# Designing a minibinder for 2-amino-3-ketobutyrate coenzyme A ligase

A histidine juts from a loop beside a stretch of leucine-rich and alanine-rich helices on our target, the bacterial enzyme 2-amino-3-ketobutyrate coenzyme A ligase. A helical minibinder of 72 residues is set against this surface. Every structure and binding outcome here is computed, not measured.

Target sequence: MVGSRVLVDFLRETAPTYIYSNPIGASEAAAALAALDLLDSPRGRELLAHLRAMTRRFEKGLIDLGLETIPSEHPVVPLMVRDTPRTLAIVDHLRAHGVLATGLNFPVVPRGDEEIRFQVSADHTPADIDYVLEQLGRFAPAAG

Starting binder: SRREELEEAVFEALELFRYARRRYGDDPEAAANYVYDVVLEYDPEFAELVYLALEIIFGFSYLFFDFFRRRR

Backbone model:
């Protein structure tokens, strides 16, 4: 039981979470157990495979546009922008076009490491991914 | 067992998410990013499954895992 103990130890060392937290309630526990049962099913395996496929589609799309990412196949995908004003401009454009993504700037990250994080969902379709890539196309190197 | 380890990870990620929601106000994306960063750093083998479990628990696009949330 290595992973969950490490997470508990981290919370005790760095955040007063257990001071401000209540234990999860019975309804939340039931929802979590139901989700885990789904993940153990053929549908859960399909959801995981789809999440991975959409993540790969997005990562490939960023690379094909000439935009910088750090490929990991994890569903939180970074677009490395490395400039605070440009990061803010991209986030504002995405928001205006119905796309939520998190911009990380100094002091959260060092200057030169600014990024935008995209959270890919198992509920996303190829069309959803392609729409986001279309919105990012205007910021690709060839666009200027 | 592996299932029991994943259960514990998901329950602790839920507690972390409740903490993060209070700390970041009602900015669910900031809270979700915080939770994901913690899980990925300290439990990378389960991070993807925890991510998907939380997505299922919150209805995929209800709280923090859908970049079209405001449009839906």
């Amino acid at each position: 039981m290595v992973g969950s103990r490490v997470l508990v130890d981290f919370l005790r060392e760095t955040a007063p979470t257990y001071i401000y937290s209540n234990p999860i309630g019975a309804s939340e526990a039931a929802a979590a157990l139901a989700a885990l049962d789904l993940l153990d099913s053929p549908r859960g395996r399909e959801l995981l495979a789809h999440l991975r496929a959409m993540t790969r589609r997005f990562e490939k799309g960023l690379i094909d546009l000439g935009l910088e990412t750090i490929p990991s196949e994890h569903p939180v995908v970074p677009l490395m922008v490395r400039d605070t004003p440009r990061t803010l401009a991209i986030v504002d454009h995405l928001r205006a076009h119905g796309v939520l993504a998190t911009g990380l700037n100094f002091p959260v990250v060092p200057r030169g490491d600014e990024e935008i994080r995209f959270q890919v969902s198992a509920d996303h379709t190829p069309a959803d991914i392609d729409y986001v890539l279309e919105q990012l196309g205007r910021f690709a190197p060839a666009a200027g | 067992s592996r299932r029991e380890e994943l259960e514990e990870a998901v329950f602790e990620a839920l507690e972390l998410f409740r903490y993060a929601r209070r700390r970041y106000g009602d900015d669910p994306e900031a809270a979700a990013n915080y939770v994901y960063d913690v899980v990925l750093e300290y439990d990378p083998e389960f991070a993807e499954l925890v991510y998907l479990a939380l997505e299922i628990i919150f209805g995929f696009s209800y709280l923090f895992f859908d970049f079209f949330r405001r449009r839906r």

Each design mutates the incumbent, meaning the best binder so far, and is compared with it. Residues belong to the binder unless marked as the target's.

## Design 1: p.Glu8Arg and p.Ala53Tyr

Glu8 in helix 1 grazes target Ser4 and Arg5, while Ala53 in helix 3 grazes target Ala35 and Leu39. Is this pair of mutations a gain or a loss for binding?

Prediction: Seemingly a loss. No reliable pose emerges. Arginine might repel target Arg5, or tyrosine might crowd the target helix, but their effects cannot be separated.

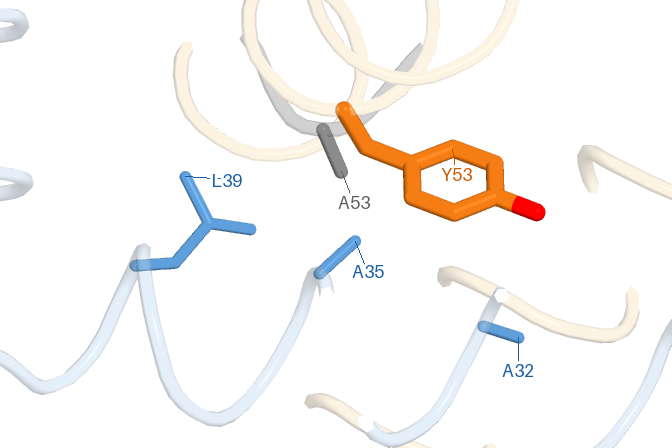
Close-up of p.Ala53Tyr with target Ala32, Ala35 and Leu39; the old side chain is gray, the new one orange and the target's residues blue. Here and below, any dashes link polar atoms that lie close in one sampled model; a bond that most other predictions lack is treated as absent in the text.

## Design 2: p.Glu5Phe and p.Glu55His

Glu5 in helix 1 rests against target Met1. Glu55 in helix 3 hydrogen-bonds to target Ser121 and the backbone of target Ala122. Might this design bind more poorly?

Prediction: Yes, much poorer binding is expected, and the binder cannot be placed with confidence. Histidine may be unable to reproduce glutamate's hydrogen bonds, though the phenylalanine could also be responsible.

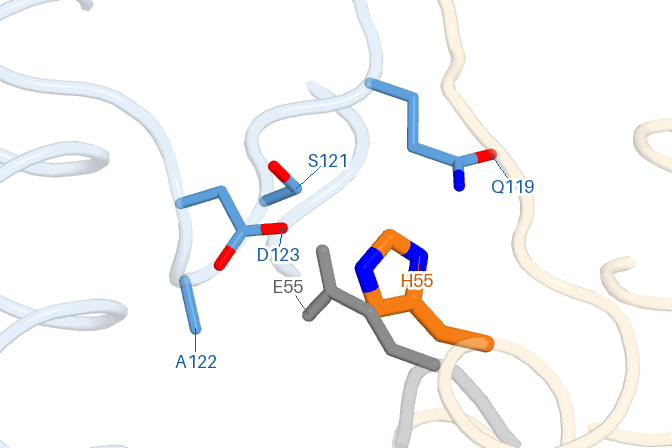
Close-up of p.Glu55His with target Gln119, Ser121, Ala122 and Asp123.

## Design 3: p.Arg3Tyr

Arg3, at the start of helix 1, lies against target Leu36 and forms salt bridges with target Asp37 and Asp40. Does tyrosine make a better binder?

Prediction: No, a far poorer one, with no trustworthy pose. Tyrosine has no positive charge to offer the aspartates, so this end of the helix probably loses its anchor.

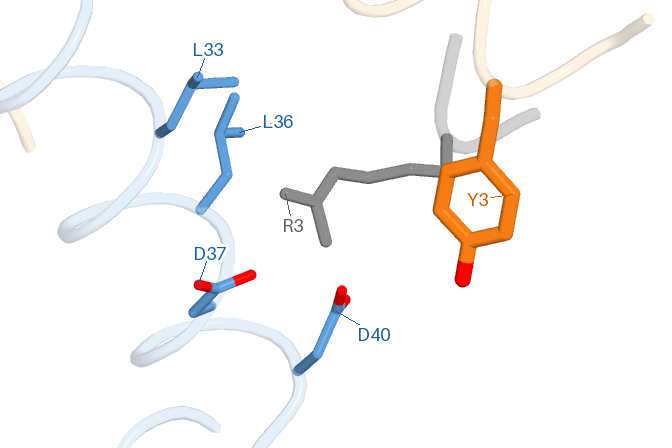
Close-up of p.Arg3Tyr, laid onto the earlier design's pose, with target Leu33, Leu36, Asp37 and Asp40.

## Design 4: p.Arg3Phe

The same arginine, spanning target Leu36, Asp37 and Asp40, now becomes a purely hydrophobic aromatic residue. Is binding better, worse or the same?

Prediction: Much worse, again without a dependable pose. Both aromatic replacements fare badly, suggesting that a ring beside the leucine cannot compensate for the missing charge.

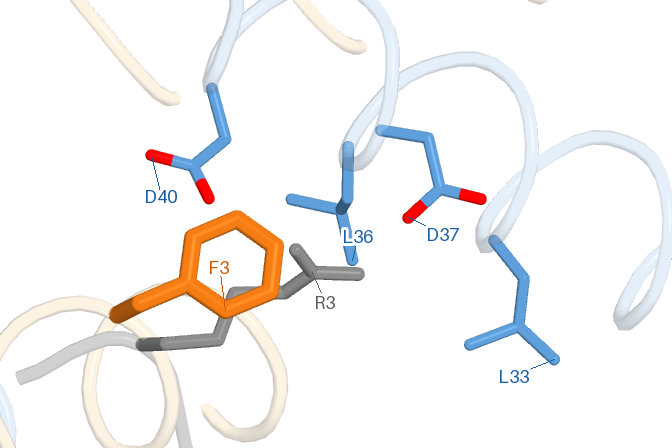
Close-up of p.Arg3Phe with target Leu33, Leu36, Asp37 and Asp40.

## Design 5: p.Asp37Asn

The binder's Asp37, in helix 2, forms a salt bridge with Arg117 on a target strand. Should its neutral counterpart be considered a downgrade?

Prediction: Yes, a steep downgrade, and the placement becomes uncertain. Asparagine is nearly the same size, so the lost negative charge is the likely cause.

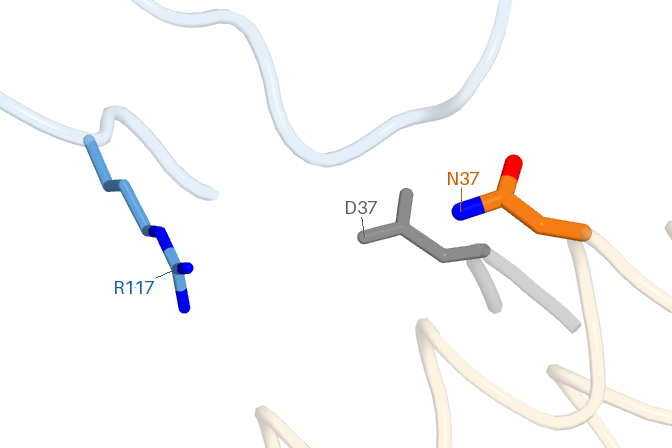
Close-up of p.Asp37Asn with target Arg117.

## Design 6: p.Glu48Gln

Glu48 in helix 3 lies against target Leu48 and makes a salt bridge with target Arg52. Is glutamine here a gain or a loss?

Prediction: Seemingly a gain, and this design becomes the incumbent. Gln48 hydrogen-bonds to target Arg52 and the backbone of target Glu73, and meets target Pro75. The binder shifts, giving up helix 1 contacts with target Ile24 and Leu11. An amide can donate as well as accept hydrogen bonds, which may let it link the target's helix and loop.

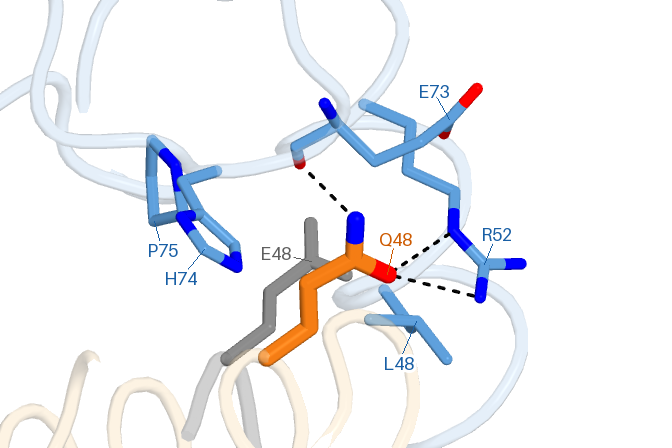
Close-up of p.Glu48Gln, the old binder laid onto the new pose, with target Leu48, Arg52, Glu73 and Pro75.

## Design 7: p.Asp66Asn

Asp66, in the loop near the binder's C-terminus, only brushes target Leu100 and His124. Might asparagine weaken binding?

Prediction: No, it should bind better, and the mutation is kept. Asn66 makes a backbone-to-backbone hydrogen bond with target Leu100. The side chain's role is presumably indirect, perhaps letting the loop settle closer once its charge is gone.

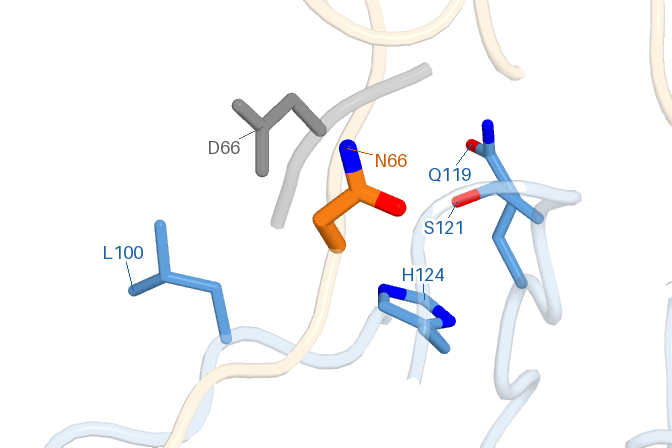
Close-up of p.Asp66Asn, the old binder laid onto the new pose, with target Leu100, Gln119, Ser121 and His124.

## Design 8: p.Glu15Arg and p.Pro44Thr

Glu15 in helix 1 skims target Ala15 and Tyr18. Pro44, at the start of helix 3, sits against target Ser72. Does the pair outperform the incumbent?

Prediction: Yes, this is the better binder, and both mutations carry forward. Arg15 lies against target Tyr18, while Thr44 hydrogen-bonds to the backbone of target Ser72 and touches target Glu73. The pose shifts and Phe67 leaves target Val99. Arginine suits aromatic rings and threonine supplies a donor that proline lacks, so either could account for the gain.

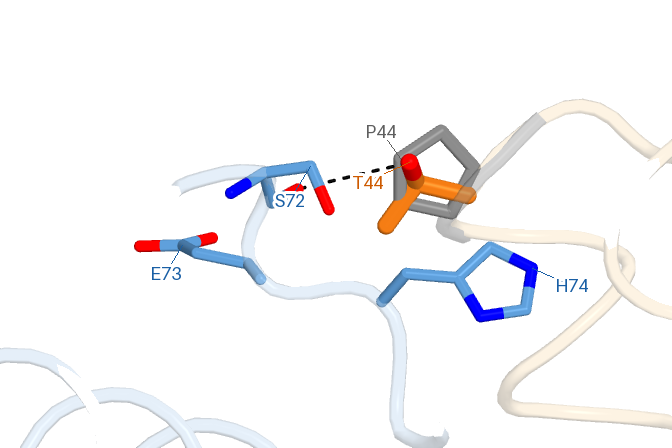
Close-up of p.Pro44Thr with target Ser72, Glu73 and His74.

## Design 9: p.Phe11Leu and p.Leu14Val

In helix 1, Phe11 now rests on target Ala15 and Tyr18, and Leu14 on target Ala32. With smaller side chains, is binding better, worse or the same?

Prediction: About the same, so the incumbent stays. Leu11 has no lasting contact, and Val14 just reaches target Ala32. As the binder shifts, Phe58 meets target Glu28 while other helix 3 contacts loosen, perhaps an even exchange.

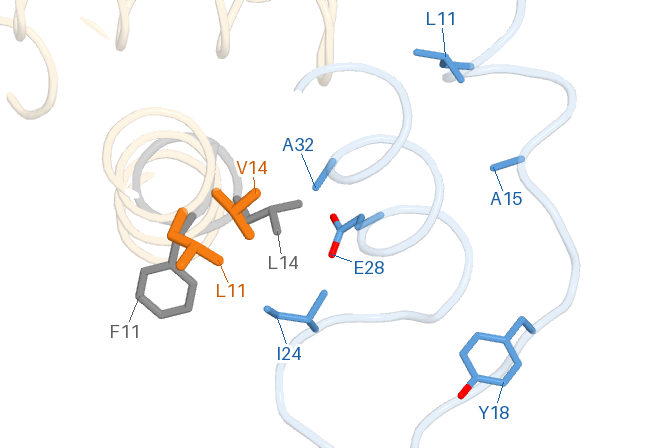
Close-up of p.Phe11Leu and p.Leu14Val with target Ala15, Tyr18, Ile24 and Ala32.

## Design 10: p.Glu7Ala and p.Arg69Leu

Glu7 in helix 1 touches target Leu36. Arg69, in the C-terminal loop, has a backbone hydrogen bond with target Gly98 and a salt bridge with target Asp128. Is this pair a downgrade?

Prediction: No, essentially a lateral move, and it is not adopted. Ala7 still reaches target Leu36, but Leu69 keeps no stable contact. In the shifted pose, Phe67 meets target His124 and Val132 and Phe68 meets target Asp128, possibly compensating, while Leu40 leaves target Val76.

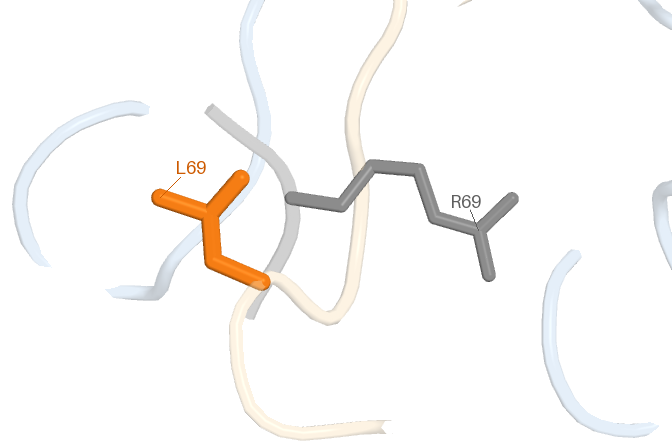
Close-up of p.Arg69Leu, the old binder laid onto the new pose, with no target residue near enough to draw.

## Design 11: p.Glu55Arg

Glu55 still hydrogen-bonds to target Ser121 and the backbone of target Ala122. Is reversing its charge a gain or a loss?

Prediction: Seemingly a heavy loss. Arg55 merely leans on target Ser121, helix 1 slides, and Val39 loses its backbone hydrogen bond to target His74. This loop probably needs a good hydrogen-bond acceptor such as a carboxylate, which also fits the result with histidine in design 2.

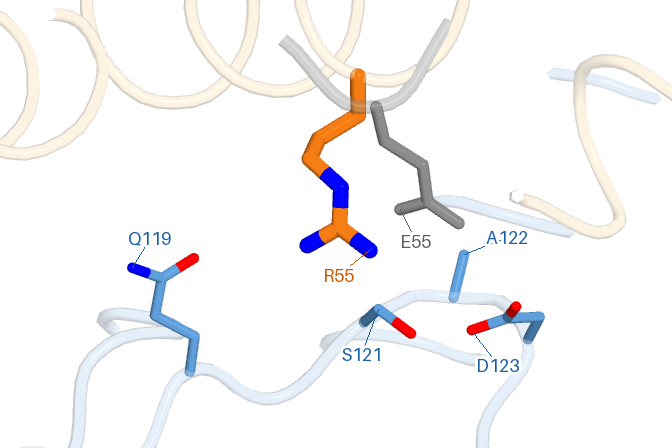
Close-up of p.Glu55Arg with target Gln119, Ser121, Ala122 and Asp123.

## Design 12: p.Leu14Val

Leu14, resting on target Ala32, is now shortened on its own. Might this design bind more poorly?

Prediction: No, binding should be similar, and the incumbent remains. Val14 lightly touches target Tyr18, Ile24 and Ala32, and the shifted pose brings Phe64 against target His124 and Val132. Leucine's extra reach appears dispensable.

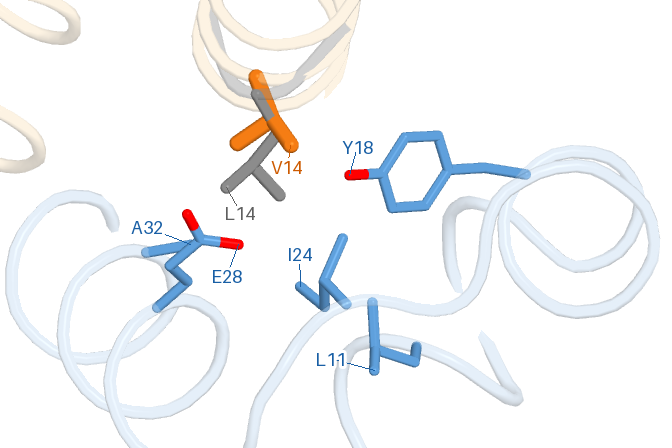
Close-up of p.Leu14Val with target Tyr18, Ile24 and Ala32.

## Design 13: p.Phe11Leu

Here only Phe11 changes, taking its ring away from target Ala15 and Tyr18. Is the result a better binder?

Prediction: No, the two are on par, and Phe11 stays. The pose moves and Leu11 finds no consistent partner. Together with design 9, this suggests that the ring contributes little.

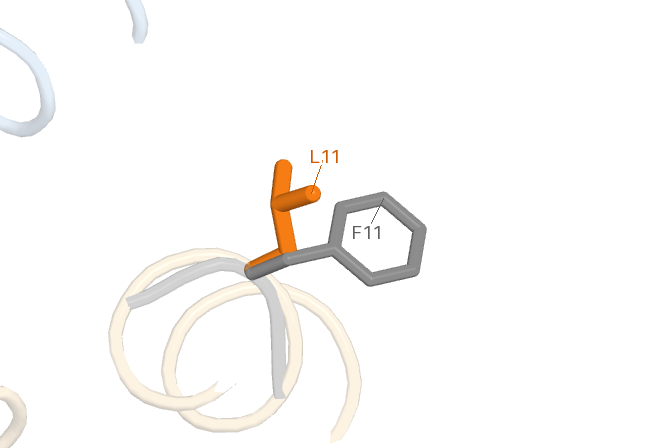
Close-up of p.Phe11Leu, the old binder laid onto the new pose, with no target residue near enough to draw.

## Design 14: p.Arg18Trp

Arg18 in helix 1 forms a salt bridge with target Glu28, hydrogen-bonds to target Tyr18 and the backbone of target Pro23, and touches target Ile24. Is tryptophan better, worse or the same?

Prediction: Worse. Trp18 only rests against target Glu28. The binder shifts, Val10 leaves target Ala32, and Val39 and Ala47 lose their hold on target His74. A rigid, neutral ring probably cannot replace arginine's charge and spread of donors.

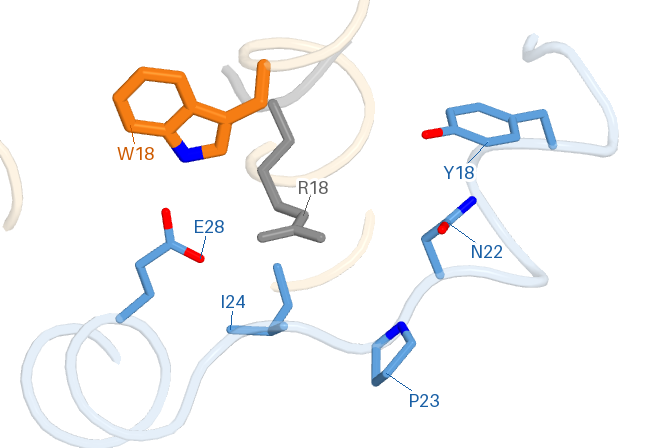
Close-up of p.Arg18Trp with target Tyr18, Pro23, Ile24 and Glu28.

## Design 15: p.Ile57Tyr

Ile57 in helix 3 nestles against target Ala31, Ala32 and Ala35. Should tyrosine be considered a downgrade?

Prediction: Yes, a downgrade. Tyr57 sits farther along the target helix, on Ala34, Ala35 and Leu38. Asn33 gains a hydrogen bond to target Thr102, but Ile56 trades target Ala35 and Leu39 for target Leu47. The ring seems too large for the shallow alanine patch.

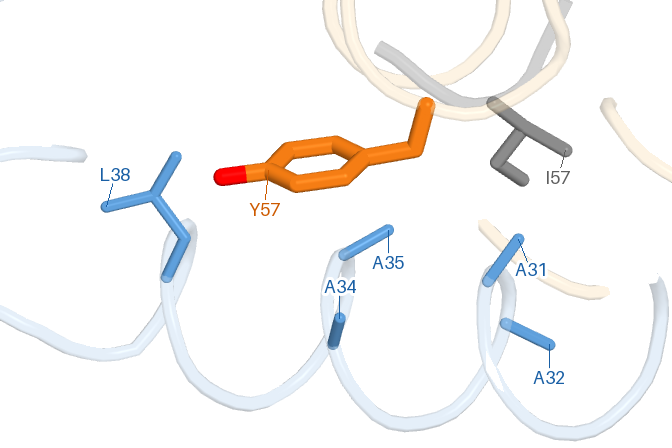
Close-up of p.Ile57Tyr with target Ala31, Ala32, Ala34, Ala35 and Leu38.

## Design 16: p.Arg69Pro

Arg69 holds target Gly98 through its backbone and target Asp128 through its charge. Is proline a gain or a loss?

Prediction: Seemingly neither, so the incumbent stands. Pro69 only grazes target Gly98, and in the shifted pose Glu55 loses its hydrogen bond to target Ser121. As in design 10, the salt bridge to target Asp128 looks expendable, perhaps because the tail is mobile.

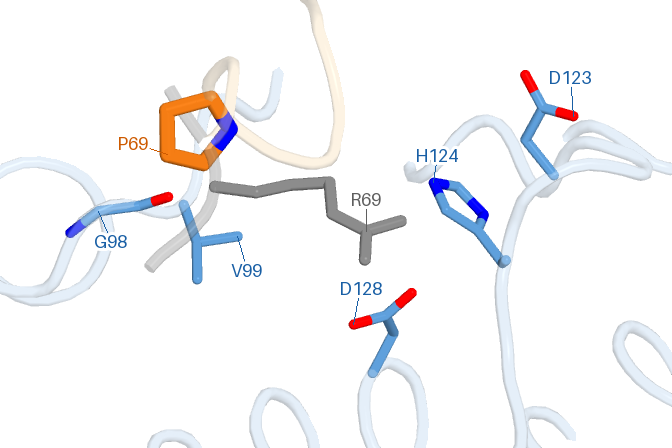
Close-up of p.Arg69Pro with target Gly98, Val99, His124 and Asp128.

## Design 17: p.Val39Leu and p.Phe60Pro

Val39 in helix 2 makes a backbone hydrogen bond to target His74, while Phe60 in helix 4 has no persistent target contact. Might this pair bind more poorly?

Prediction: Yes, far poorer binding is expected. Leu39 scarcely reaches target His74, Pro60 brushes target Asp123, and helix 1 slides. The lost hydrogen bond may matter, or proline may distort helix 4; this design cannot tell them apart.

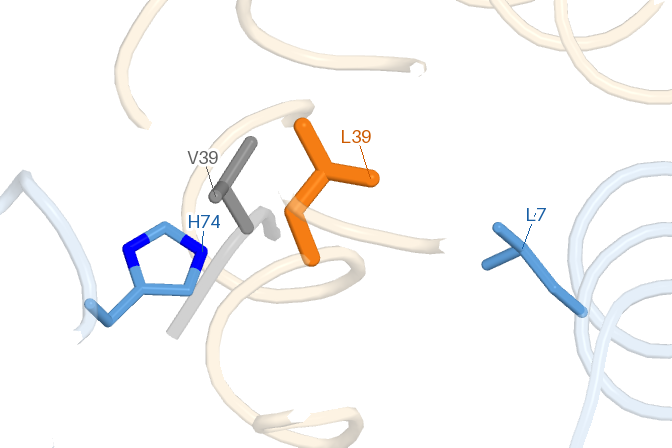
Close-up of p.Val39Leu with target Leu7 and His74.

## Design 18: p.Leu52Trp

Leu52 in helix 3 sits among target Leu39, Leu47, Leu48 and Leu51. Does tryptophan make a better binder?

Prediction: No, a much poorer one. Trp52 reaches target Leu38 and Ala122 but leaves target Leu51. Although Arg21 gains a salt bridge with target Glu28, Gln48 leaves target Leu48 and Val39 loses its bond to target His74. The bulky ring probably overfills the pocket and displaces the binder.

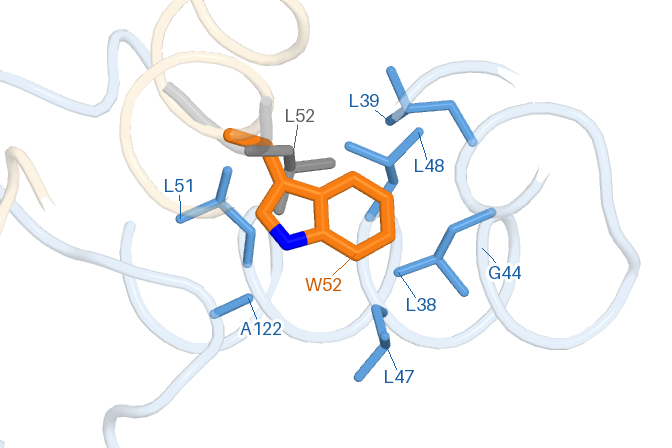
Close-up of p.Leu52Trp with target Leu38, Leu39, Leu47, Leu48, Leu51 and Ala122.

## Design 19: p.Tyr42Trp

Tyr42, in the loop between helices 2 and 3, makes only glancing contact with target His74. Is tryptophan better, worse or the same?

Prediction: Far worse. Trp42 makes no sustained target contact, the pose shifts, and Leu40 leaves target Val76. These small contact changes do not explain so large a drop.

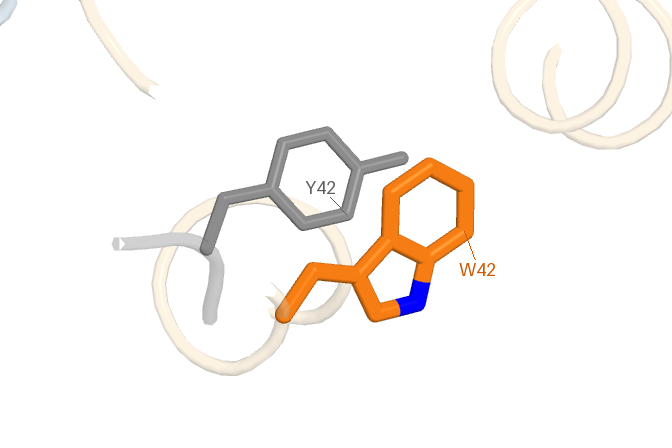
Close-up of p.Tyr42Trp, with no target residue near enough to draw.

## The resulting binder

The best overall is design 8, carrying p.Glu15Arg, p.Pro44Thr, p.Glu48Gln and p.Asp66Asn. It is predicted to bind far better than the starting binder, with a confidently modelled interface.

Final binder: SRREELEEAVFEALRLFRYARRRYGDDPEAAANYVYDVVLEYDTEFAQLVYLALEIIFGFSYLFFNFFRRRR

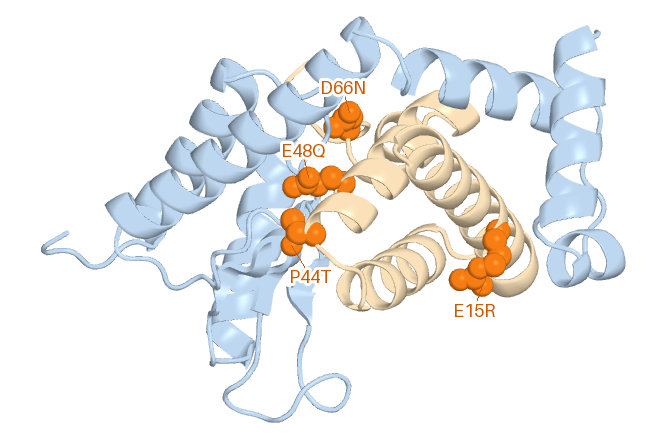
The whole final complex, with the target pale blue, the binder pale orange and the side chains that differ from the start as orange spheres.

## What this target wants

The predictions favor a closely fitted aliphatic center. Leu52 sits in the target's leucine cluster, Ile57 covers its alanine patch, and Ile56 lies between them. Larger aromatic residues at 52 or 57 are best avoided.

Around that center, they favor matched polar partners: arginine at 3 for target Asp37 and Asp40, arginine at 18 for target Glu28, aspartate at 37 for target Arg117, and glutamate at 55 for the target's Ser121 and Ala122 loop. Every replacement tried at these positions lowers predicted binding.

Near the target's His74 loop, the models prefer glutamine to glutamate at 48 and tyrosine to tryptophan at 42, and designs that lose Val39's backbone bond to that histidine consistently fare worse. Asparagine is favored over aspartate at 66, while Arg15 and Thr44 are supported only as a pair. Positions 7, 11, 14 and 69 tolerate the changes tried and appear to carry less of the predicted binding.